# Shaping a nanobody against a DUF7344 protein

The target is a DUF7344 domain-containing protein from Halobacteriales.

Target sequence: MERPPASATMDLSLEDALDCLSNKRRRHTIDIVDASDEPLSLSAVAERVAARQYDVDRDAVTGKQRKAVYTGLYQAHMGKLTAVDAVAFDERAKVLEPAENTAGLAHTLRWLRTQFSGGQRERPRP

Starting nanobody, numbered sequentially along the chain: QVQLVETGGGLVQAGGSLRLSCAASGNTSSIYEMGWYRQAPGKQRELVAAITYRGAATYADSVQGRFTISRDNAKNAVYLQMNSLTPEDTAVYFCNALVDDPSSPEGFEDYWGQGTQVTVSS

Modelled complex:
Amino acid sequence: MERPPASATMDLSLEDALDCLSNKRRRHTIDIVDASDEPLSLSAVAERVAARQYDVDRDAVTGKQRKAVYTGLYQAHMGKLTAVDAVAFDERAKVLEPAENTAGLAHTLRWLRTQFSGGQRERPRP
Amino acid sequence: QVQLVETGGGLVQAGGSLRLSCAASGNTSSIYEMGWYRQAPGKQRELVAAITYRGAATYADSVQGRFTISRDNAKNAVYLQMNSLTPEDTAVYFCNALVDDPSSPEGFEDYWGQGTQVTVSS
């Protein structure tokens, strides 16, 4: 029996992966990009991250909230996300797309959340 | 590339009401939020109220419950209903539009109207 295929799809050190995933806004961004069928503008990502961060519907995200998240993503987080191929970012168009490690990191996050009691709180029952 | 025109300012007695209007023209499809700021002499410009294209409204604490912001998407306009006015509300009121601009380093551009004076006499 051969060993299962190596999971070389994440050519990424454990330390770099954990650093990337240590921040809530970066985790939300990875989830949002992984779930999207289309490229997303940074503005659209910021709105969706703000909705999750402030625990409101997208229709209730204020301009101030979105602007704060946009600025933080662009100035503090985008470099870290792109450095580990968690997302691809077109600097000129300000558009995000999946990159080599987006799916692997998103899958890892979903699995990690099932291992902790706090990971299930985002799914309220009707 | 957005122009903002304010109307509705003027002189009013304390306890009275005014309604400010702001119409946007130009490239209005990229406007994320419109609102009102005010500046009294010798003071910094401060937020009064803002509303997003989705209808999410924000108010300064000092006007909460007295002022109401609303919008008319068909006219690209926002309105500020100001009730129970006091002399402390005296200021120049500026319309603002927050416009998404991917070419900007911050991704946004602020546009401002010329301002309209509101004066509340005791």
């Amino acid at each position: 029996m051969e060993r299962p295929p190596a999971s070389a799809t994440m050519d990424l050190s454990l330390e770099d992966a954990l650093d990337c995933l240590s921040n809530k806004r970066r985790r939300h961004t990875i989830d949002i990009v992984d779930a999207s069928d289309e490229p997303l503008s940074l503005s659209a990502v910021a709105e969706r991250v703000a909705a999750r961060q402030y625990d409101v519907d997208r229709d209730a995200v204020t301009g101030k909230q979105r602007k704060a998240v946009y600025t933080g993503l662009y100035q503090a987080h985008m470099g870290k996300l792109t450095a580990v191929d968690a997302v691809a970012f077109d600097e000129r168009a300000k558009v995000l797309e999946p990159a080599e490690n987006t799916a692997g990191l998103a899958h890892t996050l979903r699995w990690l959340r099932t291992q902790f009691s706090g990971g299930q709180r985002e799914r309220p029952r009707p | 590339q957005v122009q903002l025109v304010e109307t509705g300012g003027g002189l009013v007695q304390a306890g009275g009401s005014l309604r400010l209007s702001c119409a946007a023209s130009g490239n209005t499809s990229s406007i994320y939020e419109m609102g009102w700021y005010r500046q009294a002499p010798g003071k910094q410009r401060e937020l009064v109220a803002a509303i997003t294209y989705r209808g999410a409204a924000t108010y300064a604490d000092s006007v909460q419950g007295r002022f109401t912001i609303s919008r008319d998407n068909a006219k690209n306009a926002v309105y500020l209903q100001m009730n129970s006015l006091t002399p402390e509300d005296t200021a120049v009121y500026f319309c603002n539009a927050l416009v998404d601009d991917p070419s900007s380093p911050e991704g946004f551009e602020d546009y401002w109207g010329q301002g309209t004076q509101v004066t509340v006499s005791s």

All structures and effects on binding described here are computed predictions, not laboratory measurements.

## 1. G107V and D110W

Both substitutions lie in the nanobody's CDR3 loop, where Gly107 grazes target Tyr70 and Asp110 just reaches target Lys67. The variant ranks far lower than the starting design, which remains the running best. No reliable binding pose emerges. Valine may restrict a turn that needs glycine, while tryptophan removes a negative charge near the lysine.

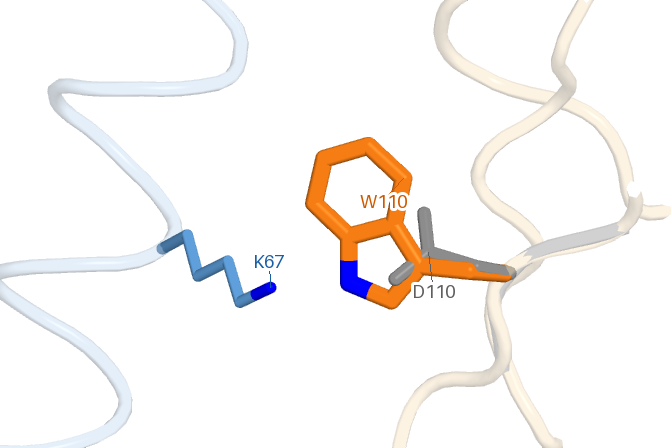
D110W beside target Lys67, overlaid on the earlier pose, with the old side chain gray, the new one orange and the target residue blue. Each close-up shows one of several predicted models, with close polar atoms joined by dashes; some don't hold up in repeat predictions, and the text doesn't count them.

## 2. Y53K and S103G

Tyr53 in CDR2 lightly touches target Glu47, and Ser103 in CDR3 has no steady partner. The pair is predicted to impair binding and is dropped. Lysine near glutamate looks attractive, but the nanobody cannot be placed with confidence, so contacts offer no explanation.

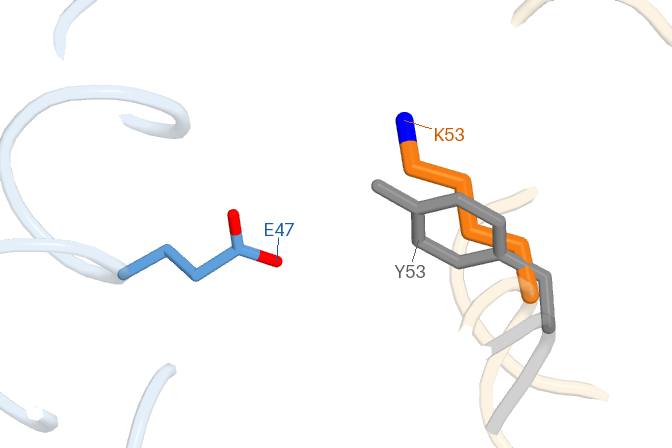
Y53K beside target Glu47.

## 3. Y32F and A56T

Tyr32 in CDR1 hydrogen-bonds to target Glu47 and rests against Gly63 and Arg66. Ala56 in CDR2 sits against target Ala60 and Thr62. Predicted affinity decreases sharply, and the pose becomes uncertain. Phenylalanine lacks the hydroxyl that bonds to Glu47, and branched threonine may crowd the space alanine occupies. Either could be responsible.

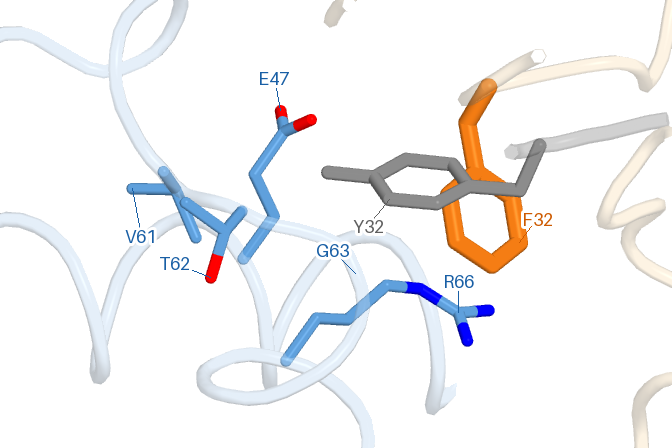
Y32F with target Glu47, Gly63 and Arg66.

## 4. E33H, T52N, R54I and A56N

Glu33 in CDR1 hydrogen-bonds to the backbone of target Gly63. In CDR2, Thr52 and Ala56 meet target Thr62, while Arg54 forms salt bridges with target Glu47 and Asp59, close to the like-charged Arg58. This variant is a much poorer predicted binder, with no dependable pose. Isoleucine cannot keep the salt bridges, a plausible cost that cannot be separated from the other changes.

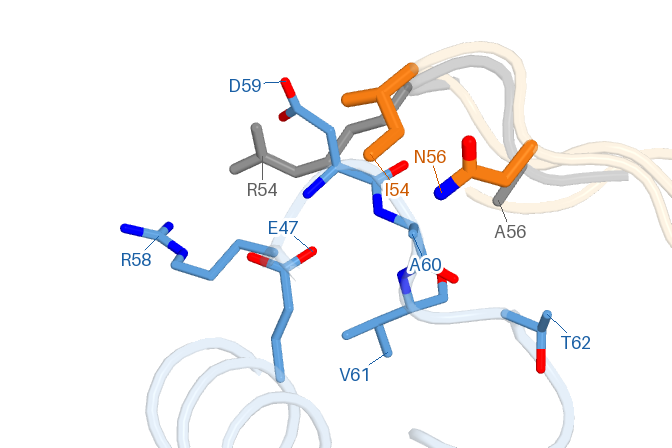
A56N and R54I overlaid on the earlier pose, with target Glu47 and Arg58 through Thr62.

## 5. R54M, T58L, S104R and G107E

The salt-bridging Arg54 changes again, along with Thr58 in CDR2 and Ser104 and Gly107 in CDR3, which brush target Thr62, Lys94 and Tyr70, respectively. The combination is expected to reduce affinity greatly. It gives no trustworthy pose. Methionine keeps much of arginine's length but lacks its hydrogen-bond donors, which probably suits the acidic target residues poorly.

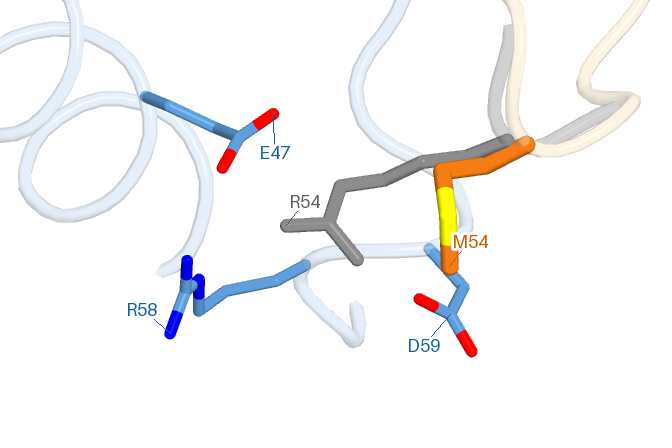
R54M overlaid on the earlier pose, with target Glu47, Arg58 and Asp59.

## 6. P102M and E106P

In CDR3, Pro102 lies against target Lys94 and bonds to it through its own backbone, while Glu106 skims target Tyr70. The variant ranks lower, leaving the starting design as the running best. Its placement is unresolved, but removing one proline and adding another may reshape the loop, since proline limits backbone rotation.

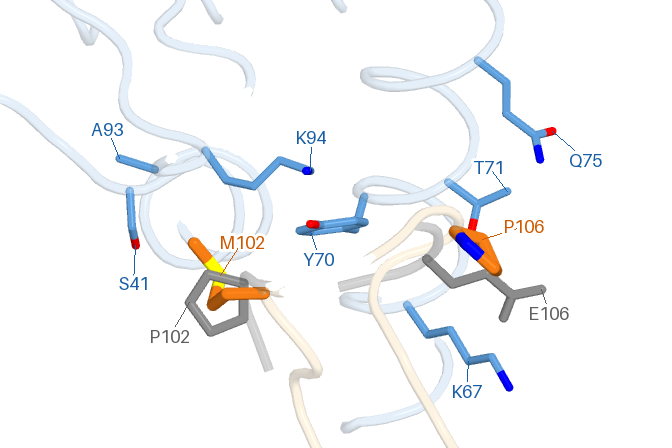
P102M and E106P with target Lys67, Tyr70 and Lys94.

## 7. S30G and F108L

Ser30 in CDR1 makes no lasting contact, whereas Phe108 in CDR3 lies against Arg66, Lys67 and Tyr70 on a target helix. Predicted affinity increases, and both substitutions enter the running best.

Gly30 has no steady partner either. Leu108 keeps target Arg66 and Lys67 but trades Tyr70 for Gly63. Elsewhere, Tyr32 gains a hydrogen bond to the backbone of target Val61, Tyr53 gains one to target Glu47, and Glu106 settles against target Lys67. CDR2 loses some packing against target Thr62 and Glu47. Leucine may let the nanobody seat better on the helix, although Gly30 could contribute indirectly.

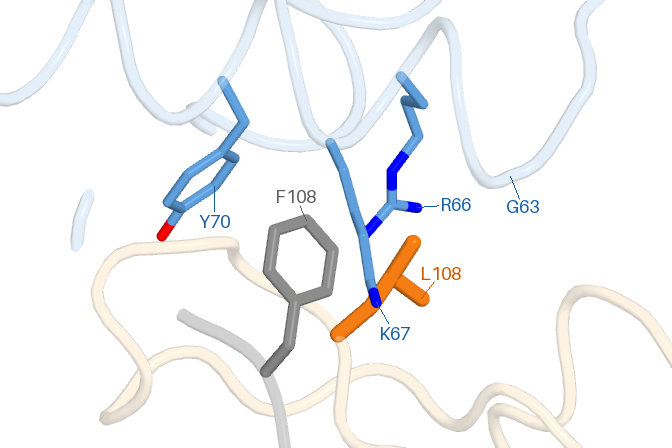
F108L with target Gly63, Arg66, Lys67 and Tyr70.

## 8. T52S, P105V, E106I and L108A

Thr52 grazes target Asp59, Val61 and Thr62, and Pro105 skims the target helix between Tyr70 and Gln75. Glu106 forms a salt bridge with target Lys67, which Leu108 also touches. The variant ranks far below the running best. No pose is convincing, but isoleucine cannot form the salt bridge, and alanine is probably too short to replace leucine's packing.

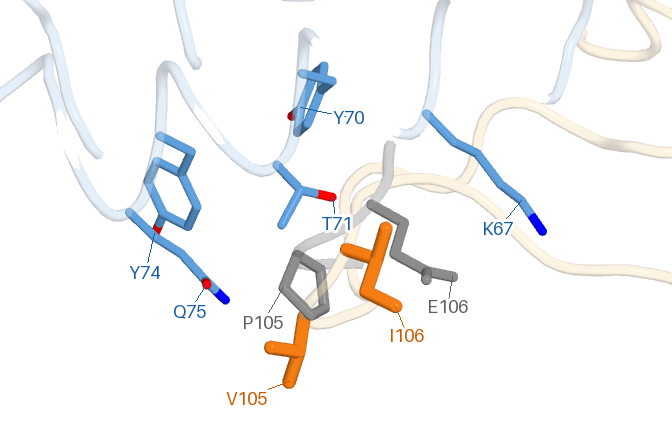
E106I and P105V overlaid on the earlier pose, with target Lys67, Tyr70, Thr71, Tyr74 and Gln75.

## 9. T52L and D100E

Thr52 has only glancing contacts, while Asp100 in CDR3 forms a salt bridge with target Arg66. These substitutions are predicted to improve binding and are carried forward.

Leu52 now rests against target Ala60 and Val61, and Glu100 preserves the salt bridge with a longer side chain. Tyr53 loses its bond to target Glu47, and Arg54 loses its bridges to target Glu47 and Asp59. Added nonpolar packing or glutamate's reach may outweigh these losses, since exposed salt bridges compete with water.

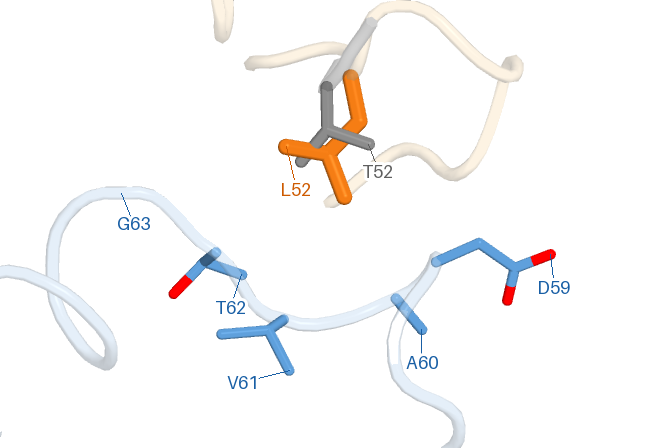
T52L with target Asp59 through Gly63.

## 10. Y53K, R54Y, S103G and E109T

Of these nanobody residues, only Arg54 now has a steady contact, against target Asp59. The variant is a better predicted binder and becomes the running best.

Lys53 forms a salt bridge with target Glu47, while Tyr54 hydrogen-bonds to that glutamate and lies against it and Asp59. Gly103 and Thr109 have no steady partners. Leu52 shifts from target Val61 to Thr62, and the Pro102 backbone bonds to target Tyr70. Tyr32 loses its bond to target Val61, and Ala56 its packing against target Ala60.

Y53K and S103G ranked lower in variant 2, so context matters. Perhaps lysine fits once its neighbor at position 54 is no longer positive, though other positions differ too.

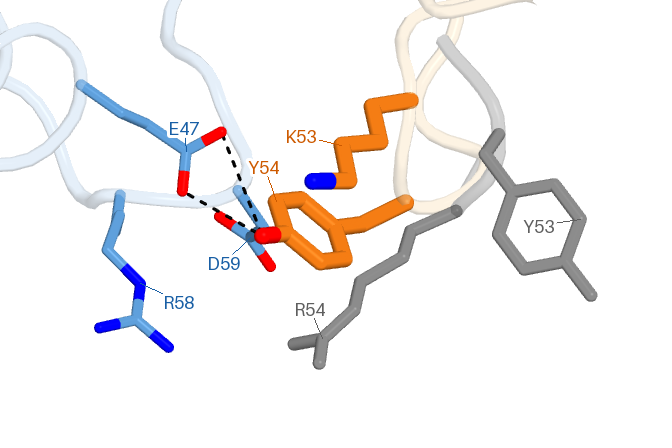
R54Y and Y53K with target Glu47, Arg58 and Asp59.

## 11. E106W and L108T

Glu106 pairs with target Lys67, and Leu108 covers target Gly63, Arg66 and Lys67. Predicted affinity decreases steeply. Trp106 lies against target Lys67 and Thr71 without a salt bridge, and Thr108 scarcely reaches the helix. Backbone bonds from Pro102 and Gly107 to target Tyr70 and Arg66 disappear, and nanobody Lys53 nears the like-charged Arg66. Aromatic bulk apparently cannot make up for the lost charge pairing and fit.

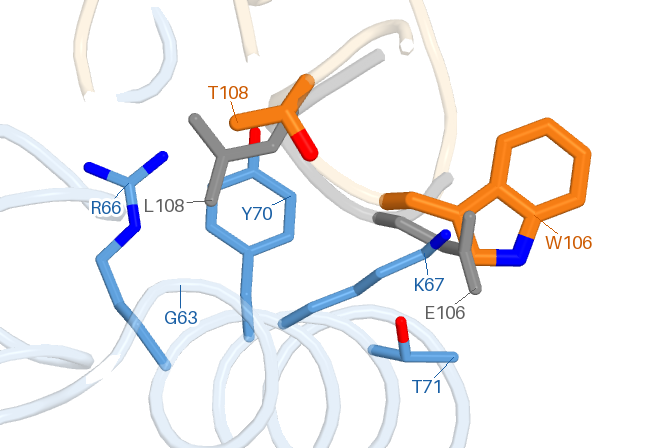
E106W and L108T with target Gly63, Arg66, Lys67 and Thr71.

## 12. L52Y and P105N

Leu52 contacts target Ala60 and Thr62, and the Pro105 backbone bonds to target Thr71. The result is a far poorer predicted binder. Asn105 keeps that bond and adds contact with target Tyr74, but Tyr52 retains only target Thr62, and Tyr54 loses its hold on target Glu47. The larger ring may displace CDR2, even though Tyr32 and Ala56 regain their earlier contacts.

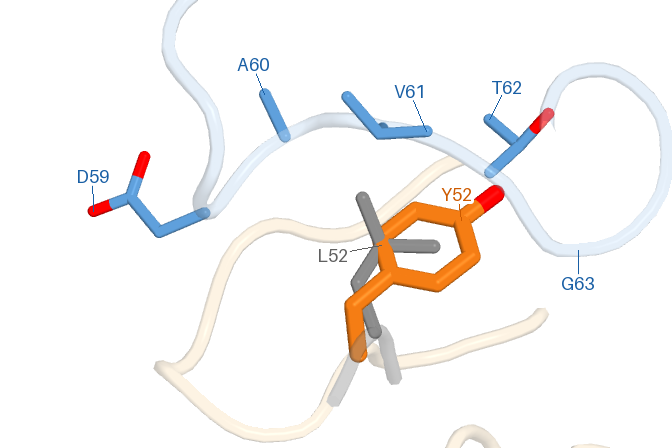
L52Y with target Asp59 through Gly63.

## 13. Y54R and S104G

Tyr54 engages target Glu47 and Asp59, while Ser104 brushes target Tyr70. Predicted affinity is essentially unchanged, so the running best stays. Arg54 keeps only target Asp59, and Pro105 loses its bond to target Thr71. In exchange, the Gly104 backbone bonds to target Tyr70, and Tyr32 and Ala56 recover contacts with target Val61 and Ala60. The gains and losses seem to cancel.

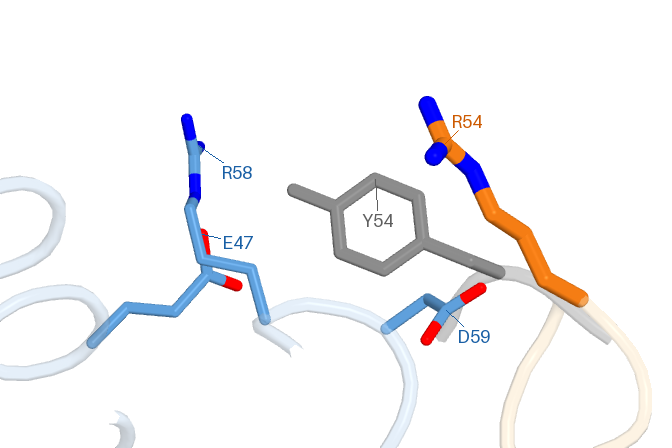
Y54R with target Glu47, Arg58 and Asp59.

## 14. S104L and L108F

Ser104 sits at the edge of target Tyr70, and Leu108 against target Gly63, Arg66 and Lys67. The pair is predicted to impair binding severely, and no reliable pose results. Restoring phenylalanine may undo the seating seen in variant 7, or leucine may be too bulky at position 104.

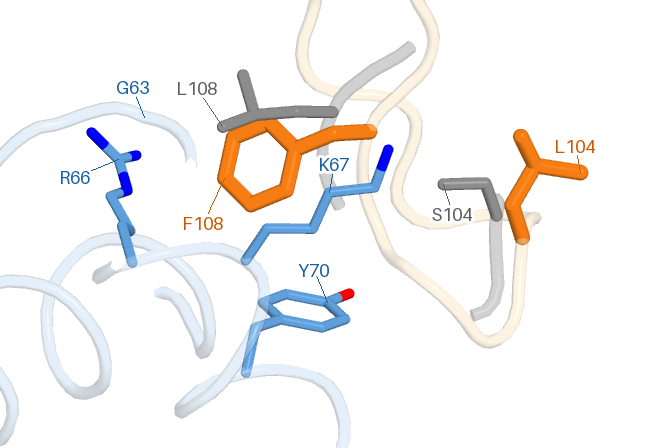
L108F and S104L with target Gly63, Arg66, Lys67 and Tyr70.

## 15. Y54N and E106V

Tyr54 hydrogen-bonds to target Glu47, and Glu106 bridges to target Lys67. This variant ranks much lower. Asn54 reaches only target Asp59, and Val106 touches the lysine without pairing with its charge. Pro102 and Pro105 lose their backbone bonds, and Leu108 slips off target Gly63. Since variant 13 tolerates losing the same Glu47 contact, suspicion falls on E106V, although asparagine may also be too short.

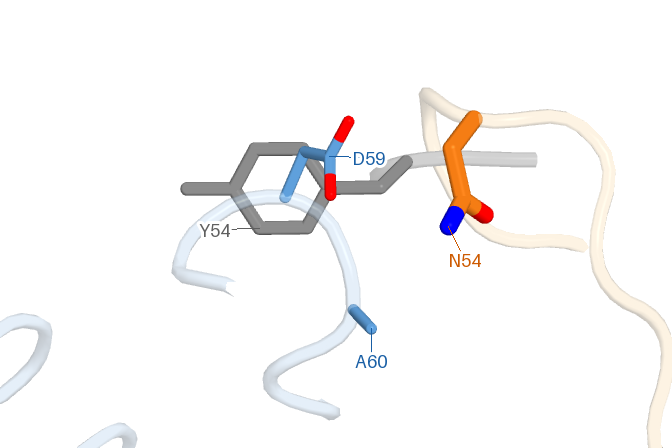
Y54N with target Asp59 and Ala60, the earlier nanobody overlaid on the new pose.

## 16. E100Q, P102S, S104L and E106Y

Glu100 and Glu106 form salt bridges with target Arg66 and Lys67. The Pro102 backbone bonds to target Tyr70, which Ser104 grazes. These substitutions are expected to reduce affinity substantially. The pose is uncertain, but neutralizing both glutamates probably weakens attraction to the basic helix, and the loop may also change shape.

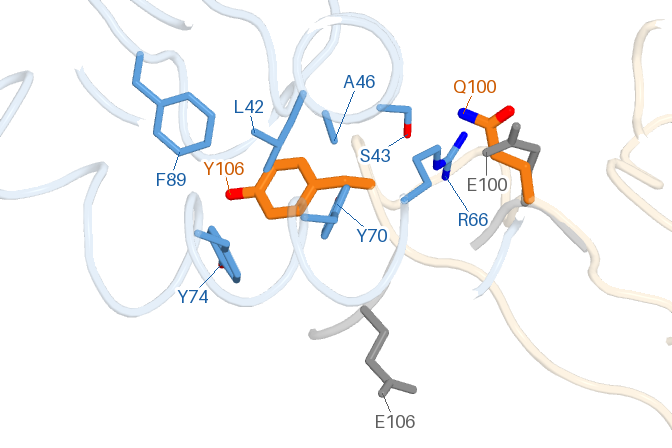
E106Y and E100Q overlaid on the earlier pose, with target Ser43, Arg66, Tyr70 and Tyr74.

## 17. L52F and L108T

Leu52 rests on target Ala60 and Thr62, and Leu108 on target Gly63, Arg66 and Lys67. Replacing both gives a much poorer predicted binder with no settled pose. As in variants 11 and 12, a ring at 52 may be too large and threonine at 108 too small and polar.

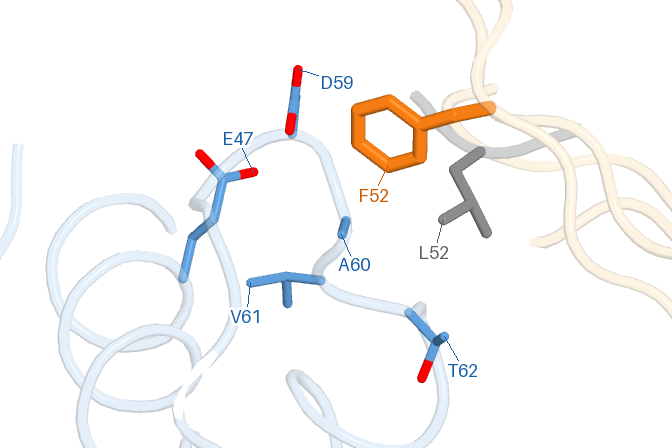
L52F overlaid on the earlier pose, with target Glu47 and Asp59 through Thr62.

## 18. E100Q and S104V

Glu100 pairs with target Arg66, and Ser104 lightly contacts target Tyr70. The variant ranks far lower and cannot be placed reliably. Glutamine has glutamate's shape without its charge, suggesting that the salt bridge matters. However, every variant that enlarges position 104 also ranks far lower, so valine may share the blame.

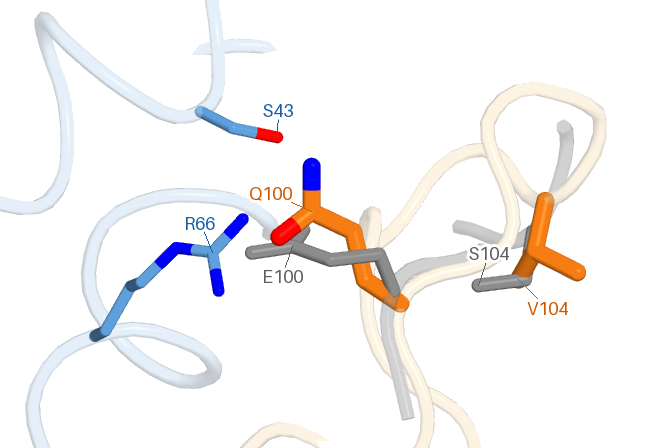
E100Q and S104V with target Ser43 and Arg66.

## What the target wants

The overall best design is variant 10: QVQLVETGGGLVQAGGSLRLSCAASGNTSGIYEMGWYRQAPGKQRELVAAILKYGAATYADSVQGRFTISRDNAKNAVYLQMNSLTPEDTAVYFCNALVEDPGSPEGLTDYWGQGTQVTVSS

It carries S30G, T52L, Y53K, R54Y, D100E, S103G, F108L and E109T, ranks far higher than the start, and has a confidently predicted interface.

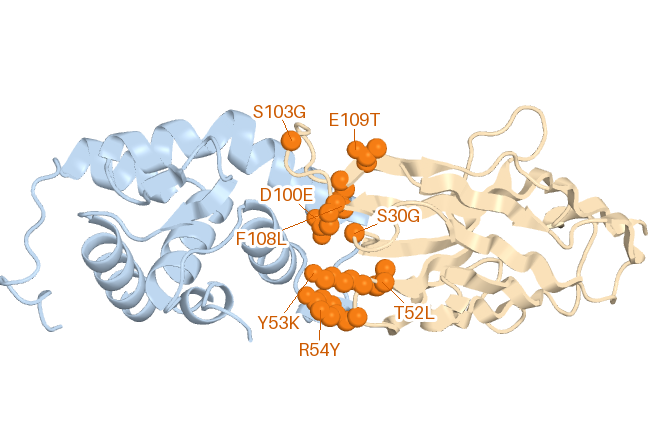
The final complex, with the target pale blue, the nanobody pale orange and side chains that differ from the start as orange spheres.

Every variant combines substitutions, so preferences at single positions are inferences. Against the target's basic helix, the predictions favor an acidic CDR3: Glu100 pairs with target Arg66, and Glu106 and Asp110 with target Lys67. Leu98 and Leu108 supply nonpolar packing around target Gly63. The backbones of Pro102, Pro105 and Gly107 bond to target Tyr70, Thr71 and Arg66, respectively, and a small residue at 104 may help preserve that loop shape.

Around target Glu47, they favor hydrogen-bond donors and positive charge: Tyr32, Lys53, and tyrosine at 54, where arginine does about as well when accompanied by Gly104. Nearby, Glu33 bonds to the backbone of target Gly63, and the medium-sized Leu52 fits against target Ala60 and Thr62.

The predictions argue against neutralizing the acids at nanobody positions 100, 106 and 110, removing the Tyr32 hydroxyl, placing a ring at 52, enlarging 104, or exchanging Leu108 for a smaller or aromatic side chain.